Client: The target is endoribonuclease YbeY from Limosilactobacillus reuteri subsp. reuteri: MDLEIFDQTTAQLPNEQLEMVRDLLQYAAKELSLSENTEMSLTFVNNPEIKKLNAQYRNVDRATDVLSFAAEEAGDETPIIMDPEMAAEIPVNLGDLFISIDKVAEQAKFLGHSVDRELGFLAVHGFLHLNGYDHEEPADEEKMFKLQREILDGYGLTR

The starting nanobody, numbered sequentially, is: QVQLVESGGGMVQPGGSLRLSCAASGFAFEYSTLSWVRRAPGKGPEWVSTIAGYDDSKSYAESVEGRFTISRDNAKNTLYLQMNSLKPEDTALYYCAKIPRYSESDGPDYWGQGTQVTVSS

Structure prediction before any mutation:
């Protein structure tokens, strides 16, 4: 998977955390059998920036932990593919994630998790949303959260 | 529909113990984050303890740490709060809550009716 990571936070994340998130999301893409030409981005921000994004695109004036913008939500810019062999060569763009490191720290403390555990959890959660998973109904909730646990445990990101 | 039903409250002397229970239904209990919250007379809600979905990581308010223990039984869909060394300031209506993890597509908080704990000599 072609994964672009941007750190727009004031304090900047340690390189070890950035590489952990990269490795985790590459592992998650493999677990979902995504093609090697799959693309996405992840941007780390602070609470003010994610509050602005949440107000602008979700009409909710508060900071949140993760925002996901799937490529289909951005519009129908993808051409109609008439040839299956040509379709296999077109990159699949999942979309963009934004994660607030301020929310990661707050939630890690609230839940009794390490910062790395919470960061990985939110990254995988946003990644699954970009792949069309949701948790609006109890059955969908169970399926998505079970998959999140399997990915995190399989990668070895425990407490 | 999410349902949360608290029980196990009562009157107890200072230094005593109580175990609260919260029977849960209508959601993926094992994977959900659950909290105990209390409301003392004339005060707003005060967070007490949280147990995280998946790995049962636990956290406690400083005022109860070392005295209270949160736990759950996934086979019975039941959340517990073991309260030891109770103090008069622990007197409150205790609520079980399902806490949304993800603000983007999470539902509202869900609360039970509460169970009264009274600590007095």
């Amino acid at each position: 998977m072609d994964l672009e990571i941007f750190d727009q936070t004031t304090a900047q994340l340690p390189n070890e955390q950035l590489e952990m998130v990269r490795d985790l999301l590459q592992y998650a893409a493999k677990e979902l059998s995504l093609s090697e030409n799959t693309e996405m981005s992840l941007t780390f921000v602070n609470n003010p920036e994610i509050k602005k994004l949440n107000a602008q695109y979700r009409n909710v004036d508060r900071a949140t932990d993760v925002l996901s913008f799937a490529a289909e939500e951005a519009g129908d810019e993808t051409p109609i593919i008439m040839d299956p062999e040509m379709a296999a060569e077109i990159p699949v763009n999942l979309g963009d994630l934004f994660i607030s490191i301020d929310k990661v720290a707050e939630q890690a403390k609230f839940l009794g998790h390490s910062v790395d555990r919470e960061l990985g959890f939110l990254a995988v959660h946003g990644f699954l949303h970009l792949n069309g998973y949701d948790h609006e109904e109890p059955a969908d909730e169970e399926k998505m959260f079970k998959l999140q646990r399997e990915i995190l445990d399989g990668y070895g990101l425990t407490r | 529909q999410v349902q949360l039903v608290e029980s196990g409250g009562g009157m107890v002397q200072p230094g005593g113990s109580l175990r609260l229970s919260c029977a849960a239904s209508g959601f993926a209990f094992e994977y959900s984050t659950l909290s105990w919250v209390r409301r003392a007379p004339g005060k707003g809600p005060e967070w007490v303890s949280t147990i995280a979905g998946y790995d049962d990581s636990k956290s406690y308010a400083e005022s109860v740490e070392g005295r209270f223990t949160i736990s759950r039984d996934n086979a019975k869909n039941t959340l517990y709060l073991q309260m030891n060394s109770l103090k008069p300031e622990d007197t409150a209506l205790y609520y079980c809550a399902k806490i949304p993890r993800y603000s983007e597509s999470d539902g509202p908080d869900y609360w039970g009716q509460g169970t009264q704990v009274t600590v007095s000599s």

All structures and binding changes here come from computationally scored predictions of the interface, rather than from measurements.

What does S59M/Y102M do in round 1?

Consultant: The binder's Ser59, in CDR2, hydrogen-bonds to the backbone of target Phe110. Its Tyr102, in CDR3, nestles among target Phe121, Leu122, His125, His135 and Phe145 and hydrogen-bonds to Gln148. The pair is predicted to diminish binding, so the starting design remains the template. No reliable pose emerges. Losing the ring and hydrogen bonds may matter, but neither mutation can be blamed alone.

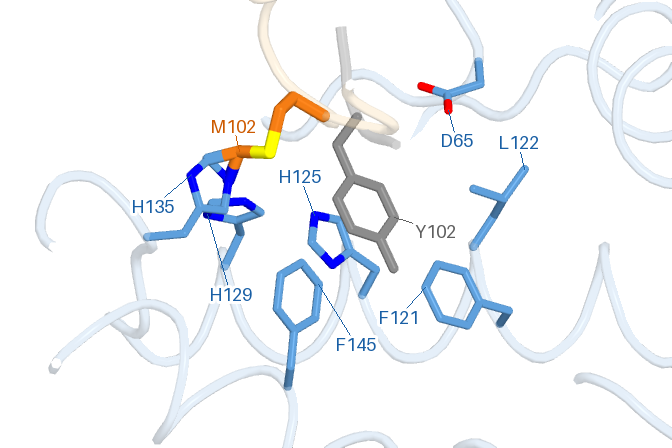
Y102M, with the old side chain gray, the new one orange, and target residues including Phe121, His125 and Phe145 blue. Throughout, dashed lines are the polar contacts of just the one model drawn; the text counts only contacts that most of the models share.

Client: What about S103N in round 2?

Consultant: Ser103 in CDR3 hydrogen-bonds to target Thr64 and Asp65. The modelled interaction stays about as strong, and the template is unchanged. Asparagine only grazes Thr64, suggesting that serine's bonds are dispensable.

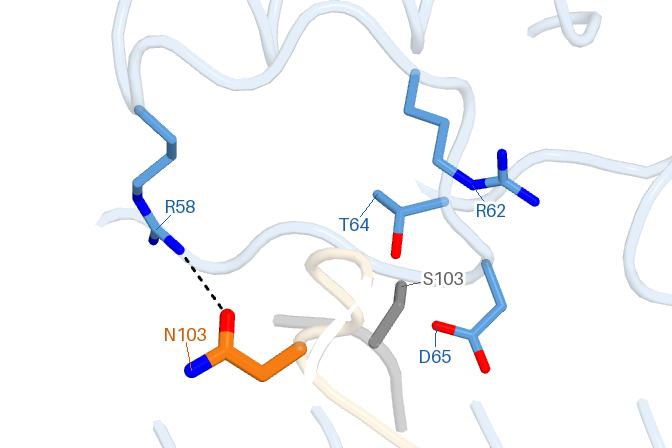
S103N beside target Arg62, Thr64 and Asp65.

Client: How does round 3, Y31F/Y54F, fare?

Consultant: Tyr31 in CDR1 lies against target Glu142, Phe145, Lys146 and Arg149, while Tyr54 in CDR2 meets target Phe121 and Arg149. Removing both hydroxyls is predicted to be harmless but brings no gain, so the template stays. Binder Phe54 adds target Phe145 and Gln148, whereas Phe31 loses Glu142 and binder Lys98 loses its salt bridge to target Glu141. These shifts may cancel.

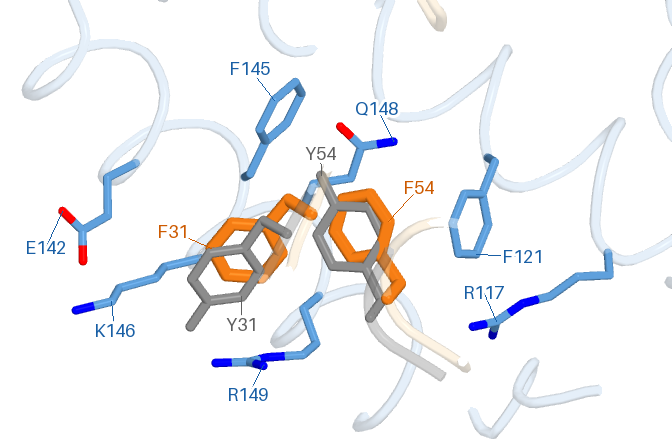
Y31F/Y54F with target Phe121, Phe145, Lys146 and Arg149.

Client: And Y31M/Y54G/E104Q in round 4?

Consultant: Those same tyrosines both touch target Arg149, and Glu104 in CDR3 hydrogen-bonds to target Ser68. By the score this ties with the template and is not kept. Binder Met31 retains only target Phe145, Gly54 bonds to Arg149 through its backbone, and Gln104 meets target Gln107. Apparently neither ring is essential in this combination.

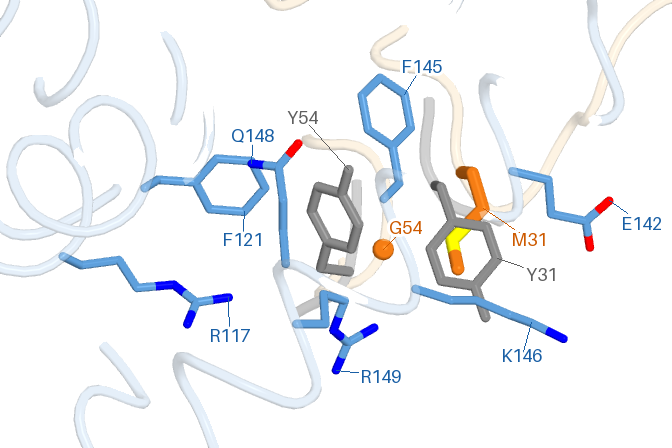
Y31M/Y54G near target Phe121, Phe145 and Arg149.

Client: Round 5 is Y54F/R101L/E104D. What happens?

Consultant: Arg101 in CDR3 touches target Leu111 and Phe121 and forms a salt bridge with Glu118; binder Tyr54 and Glu104 have the contacts just described. Predicted binding hardly moves, leaving the template in place. Binder Leu101 rests on target Gln107 and Leu111, Asp104 pairs with target Arg58, and Phe54 adds Phe145. Glu118 now hydrogen-bonds to binder Tyr102, perhaps offsetting the lost bridge.

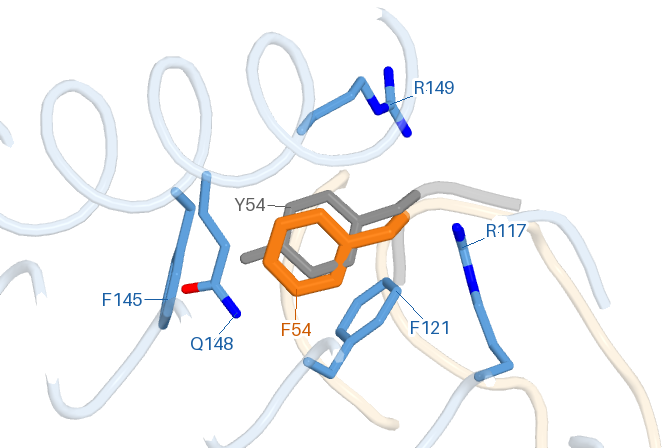
Y54F against target Phe121, Phe145 and Arg149.

Client: What comes of D55W/S103W in round 6?

Consultant: Asp55 in CDR2 hydrogen-bonds to target His113, pairs with Arg117 and touches Arg159, while binder Ser103 bonds to Thr64 and Asp65. The mutations are predicted to be neutral and are dropped. Binder Trp55 spreads over target His113, Arg117 and Leu157 through Arg159, and Trp103 covers target Thr64 and Leu67. The added surface may merely repay the missing polar bonds.

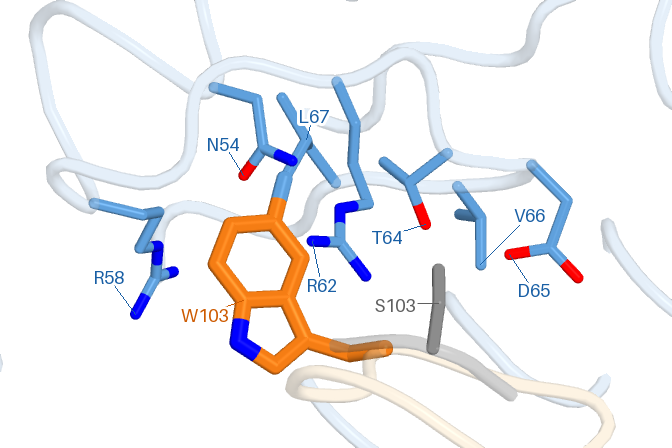
S103W beside target Thr64, Asp65 and Leu67.

Client: And round 7, I99W/R101M?

Consultant: Ile99 in CDR3 leans on target Phe110, and binder Arg101 meets Leu111, Phe121 and Glu118. The modelled interaction is about the same, so the template stands. Binder Trp99 still reaches only Phe110, while Met101 moves to target Phe145. The extra bulk at 99 seems to find no additional partner.

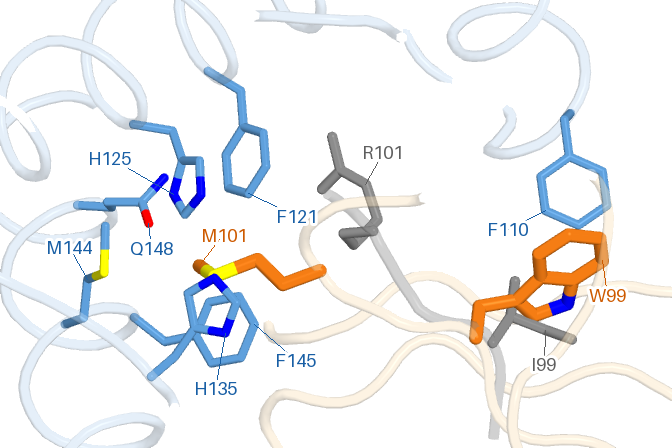
I99W/R101M with target Phe110, Phe121 and Phe145.

Client: How about Y54F/S103G/D106G in round 8?

Consultant: Binder Tyr54 touches target Phe121 and Arg149, Ser103 bonds to Thr64 and Asp65, and Asp106 in CDR3 has no consistent partner. This set is predicted to boost binding and becomes the template. Phe54 adds target Phe145 and a backbone hydrogen bond to Arg149, and the backbones of binder Tyr102 and Gly103 both bond to target Asp65. Glycine's flexibility may let the loop settle, though no mutation is isolated, and earlier sets containing Y54F give no gain.

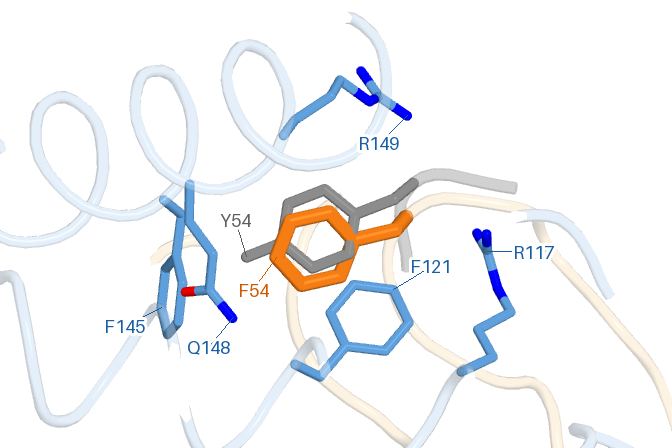
Y54F among target Phe121, Phe145, Gln148 and Arg149.

Client: What does F54V/S105P do in round 9?

Consultant: Binder Phe54 sits against target Phe121, Phe145 and Arg149, and the backbone of Ser105 in CDR3 now bonds to target Arg62. The result is level by the score and is not adopted. Val54 loses Phe145 and Pro105 only brushes Arg62, but binder Tyr31 and Asp55 pick up contacts that may compensate.

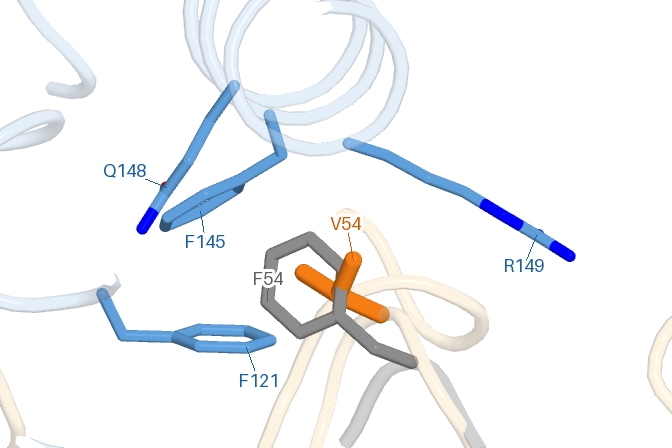
F54V facing target Phe121, Phe145 and Arg149.

Client: Round 10 brings F54Y/S57G/R101Y. How does it do?

Consultant: Binder Phe54 occupies that same patch, Ser57 in CDR2 skims target Leu111, His113 and Arg159, and binder Arg101 holds Leu111 and Glu118. The modelled interaction gets much weaker, and the template stays. With no dependable pose, contacts cannot explain why. Tyrosine at 54 and other replacements of Arg101 are tolerated earlier, so neither the hydroxyl nor the lost charge is an obvious sole cause.

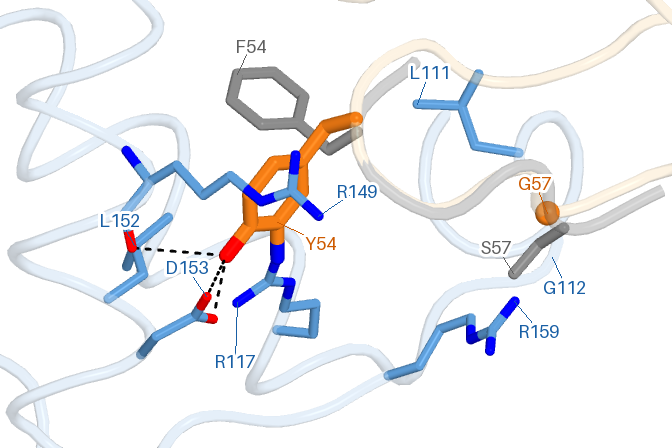
F54Y/S57G near target Leu111, Arg117, Arg149 and Arg159.

Client: What about P100A/P108N in round 11?

Consultant: Both lie in CDR3, where Pro100 grazes target Gln107 and Pro108 has no lasting contact. Replacing them is predicted to be harmless, without displacing the template. Ala100 remains marginal, Asn108 hydrogen-bonds to target Arg62, and the backbone of binder Gly106 bonds to target Asn54. A looser loop might offset those additions.

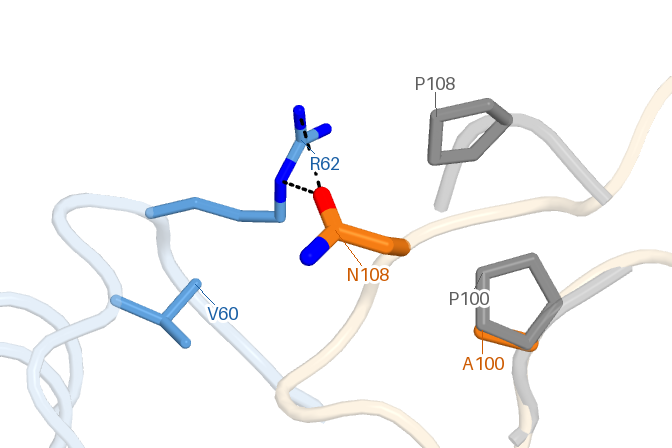
P100A/P108N by target Val60 and Arg62, with the old binder superimposed on the new pose.

Client: And D55G/I99V in round 12?

Consultant: Binder Asp55 forms a salt bridge with target Arg117, and Ile99 rests on Phe110. The variant is inferior by the score and is discarded. Val99 keeps Phe110, but Gly55 has no stable partner. Since tryptophan at 55 is tolerated in round 6, losing contact there may matter more than losing charge, although the smaller valine could contribute.

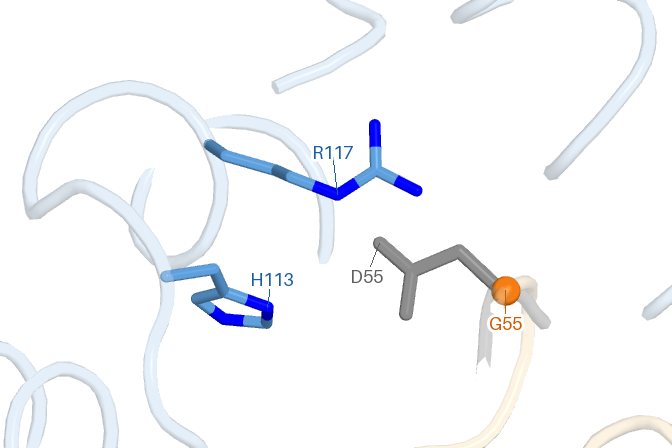
D55G opposite target His113 and Arg117.

Client: How does F54M/K58T fare in round 13?

Consultant: Binder Phe54 contacts target Phe121, Phe145 and Arg149, while Lys58 in CDR2 has no regular partner. The pair is predicted to be helpful and joins the template. Met54 keeps those neighbors and adds target Gln148, though its backbone bond to Arg149 goes. Thr58 brushes target Leu111 and Gly112, and binder Ser57 gains a hydrogen bond to target Arg159. Flexible methionine may fit this helical patch better, but either mutation could be responsible.

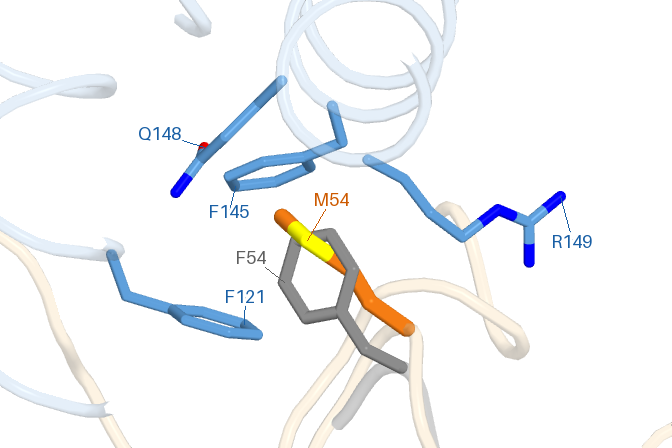
F54M among target Phe121, Phe145, Gln148 and Arg149.

Client: What happens with Y31F in round 14?

Consultant: Binder Tyr31 lies along target Glu142, Phe145, Lys146 and Arg149. The modelled interaction gets stronger, and the template takes on Phe31. Its partners are unchanged, so contacts alone do not explain the gain. A plain ring may suit Phe145 and the hydrocarbon stems of the charged residues, with no hydroxyl to pull away from water. Context may matter, given the tie in round 3.

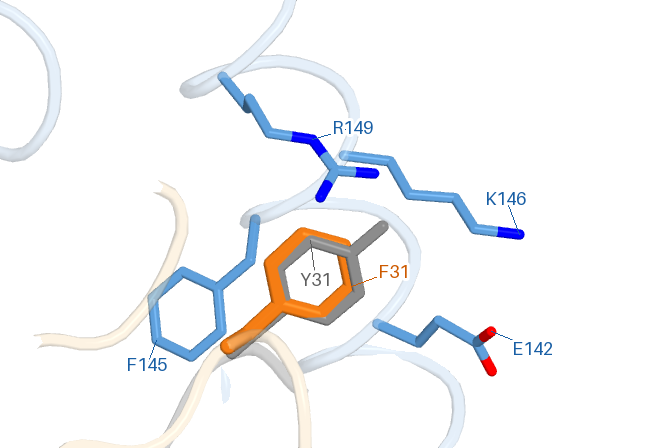
Y31F along target Glu142, Phe145, Lys146 and Arg149.

Client: And M54F/S57A/S105P in round 15?

Consultant: Binder Met54 meets target Phe121, Phe145, Gln148 and Arg149. Ser57 lightly touches target Leu111, Gly112 and His113, and Ser105 grazes Arg62. Together the mutations are predicted to diminish binding sharply, so the template stays. Phe54 loses Gln148 but regains the backbone bond to Arg149, Ala57 remains peripheral, and Pro105 makes a backbone bond to Arg62. These modest shifts hardly explain the drop. Both large losses involve replacing Ser57, which hints at a role for its hydroxyl without proving one.

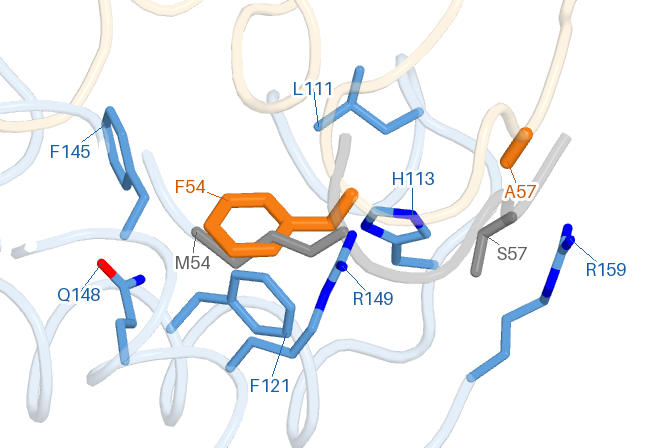
M54F/S57A with target His113, Phe121, Gln148, Arg149 and Arg159.

Client: Which design is best overall?

Consultant: The round 14 template, carrying Y31F/Y54M/K58T/S103G/D106G, is far superior to the start by the score and has a confidently predicted interface. Its sequence is: QVQLVESGGGMVQPGGSLRLSCAASGFAFEFSTLSWVRRAPGKGPEWVSTIAGMDDSTSYAESVEGRFTISRDNAKNTLYLQMNSLKPEDTALYYCAKIPRYGESGGPDYWGQGTQVTVSS

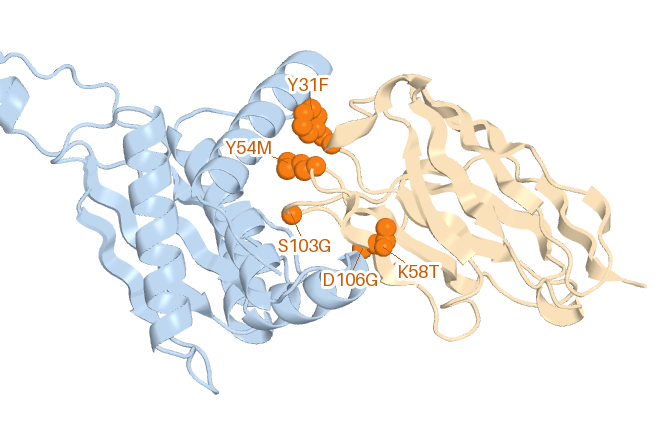
The final complex, with the target pale blue, the binder pale orange and side chains that differ from the start as orange spheres.

Client: What does this target want from a binder?

Consultant: The predictions favor largely nonpolar side chains against the target helices bearing Phe121, Phe145 and Arg149: phenylalanine at binder position 31, methionine at 54, and Tyr102, which also hydrogen-bonds to target Gln148. Of the retained mutations, only Y31F shows its benefit alone.

Target Phe110 and Leu111 form another hydrophobic patch, covered by binder Thr33, Trp47, Thr50, Ala52 and Ile99, with Ser59 bonding to the Phe110 backbone. Around these patches, binder Glu30, Asp55 and Arg101 pair with target Arg149, Arg117 and Glu118 respectively, although Arg101 appears replaceable by leucine or methionine. Glycine at binder position 103 offers its backbone to target Asp65, while sets with tryptophan at 55, 99 or 103 bring no predicted gain.

The predictions disfavor the combinations that replace binder Ser59 and Tyr102, shrink Asp55 and Ile99, or remove Ser57, so those residues are safest kept.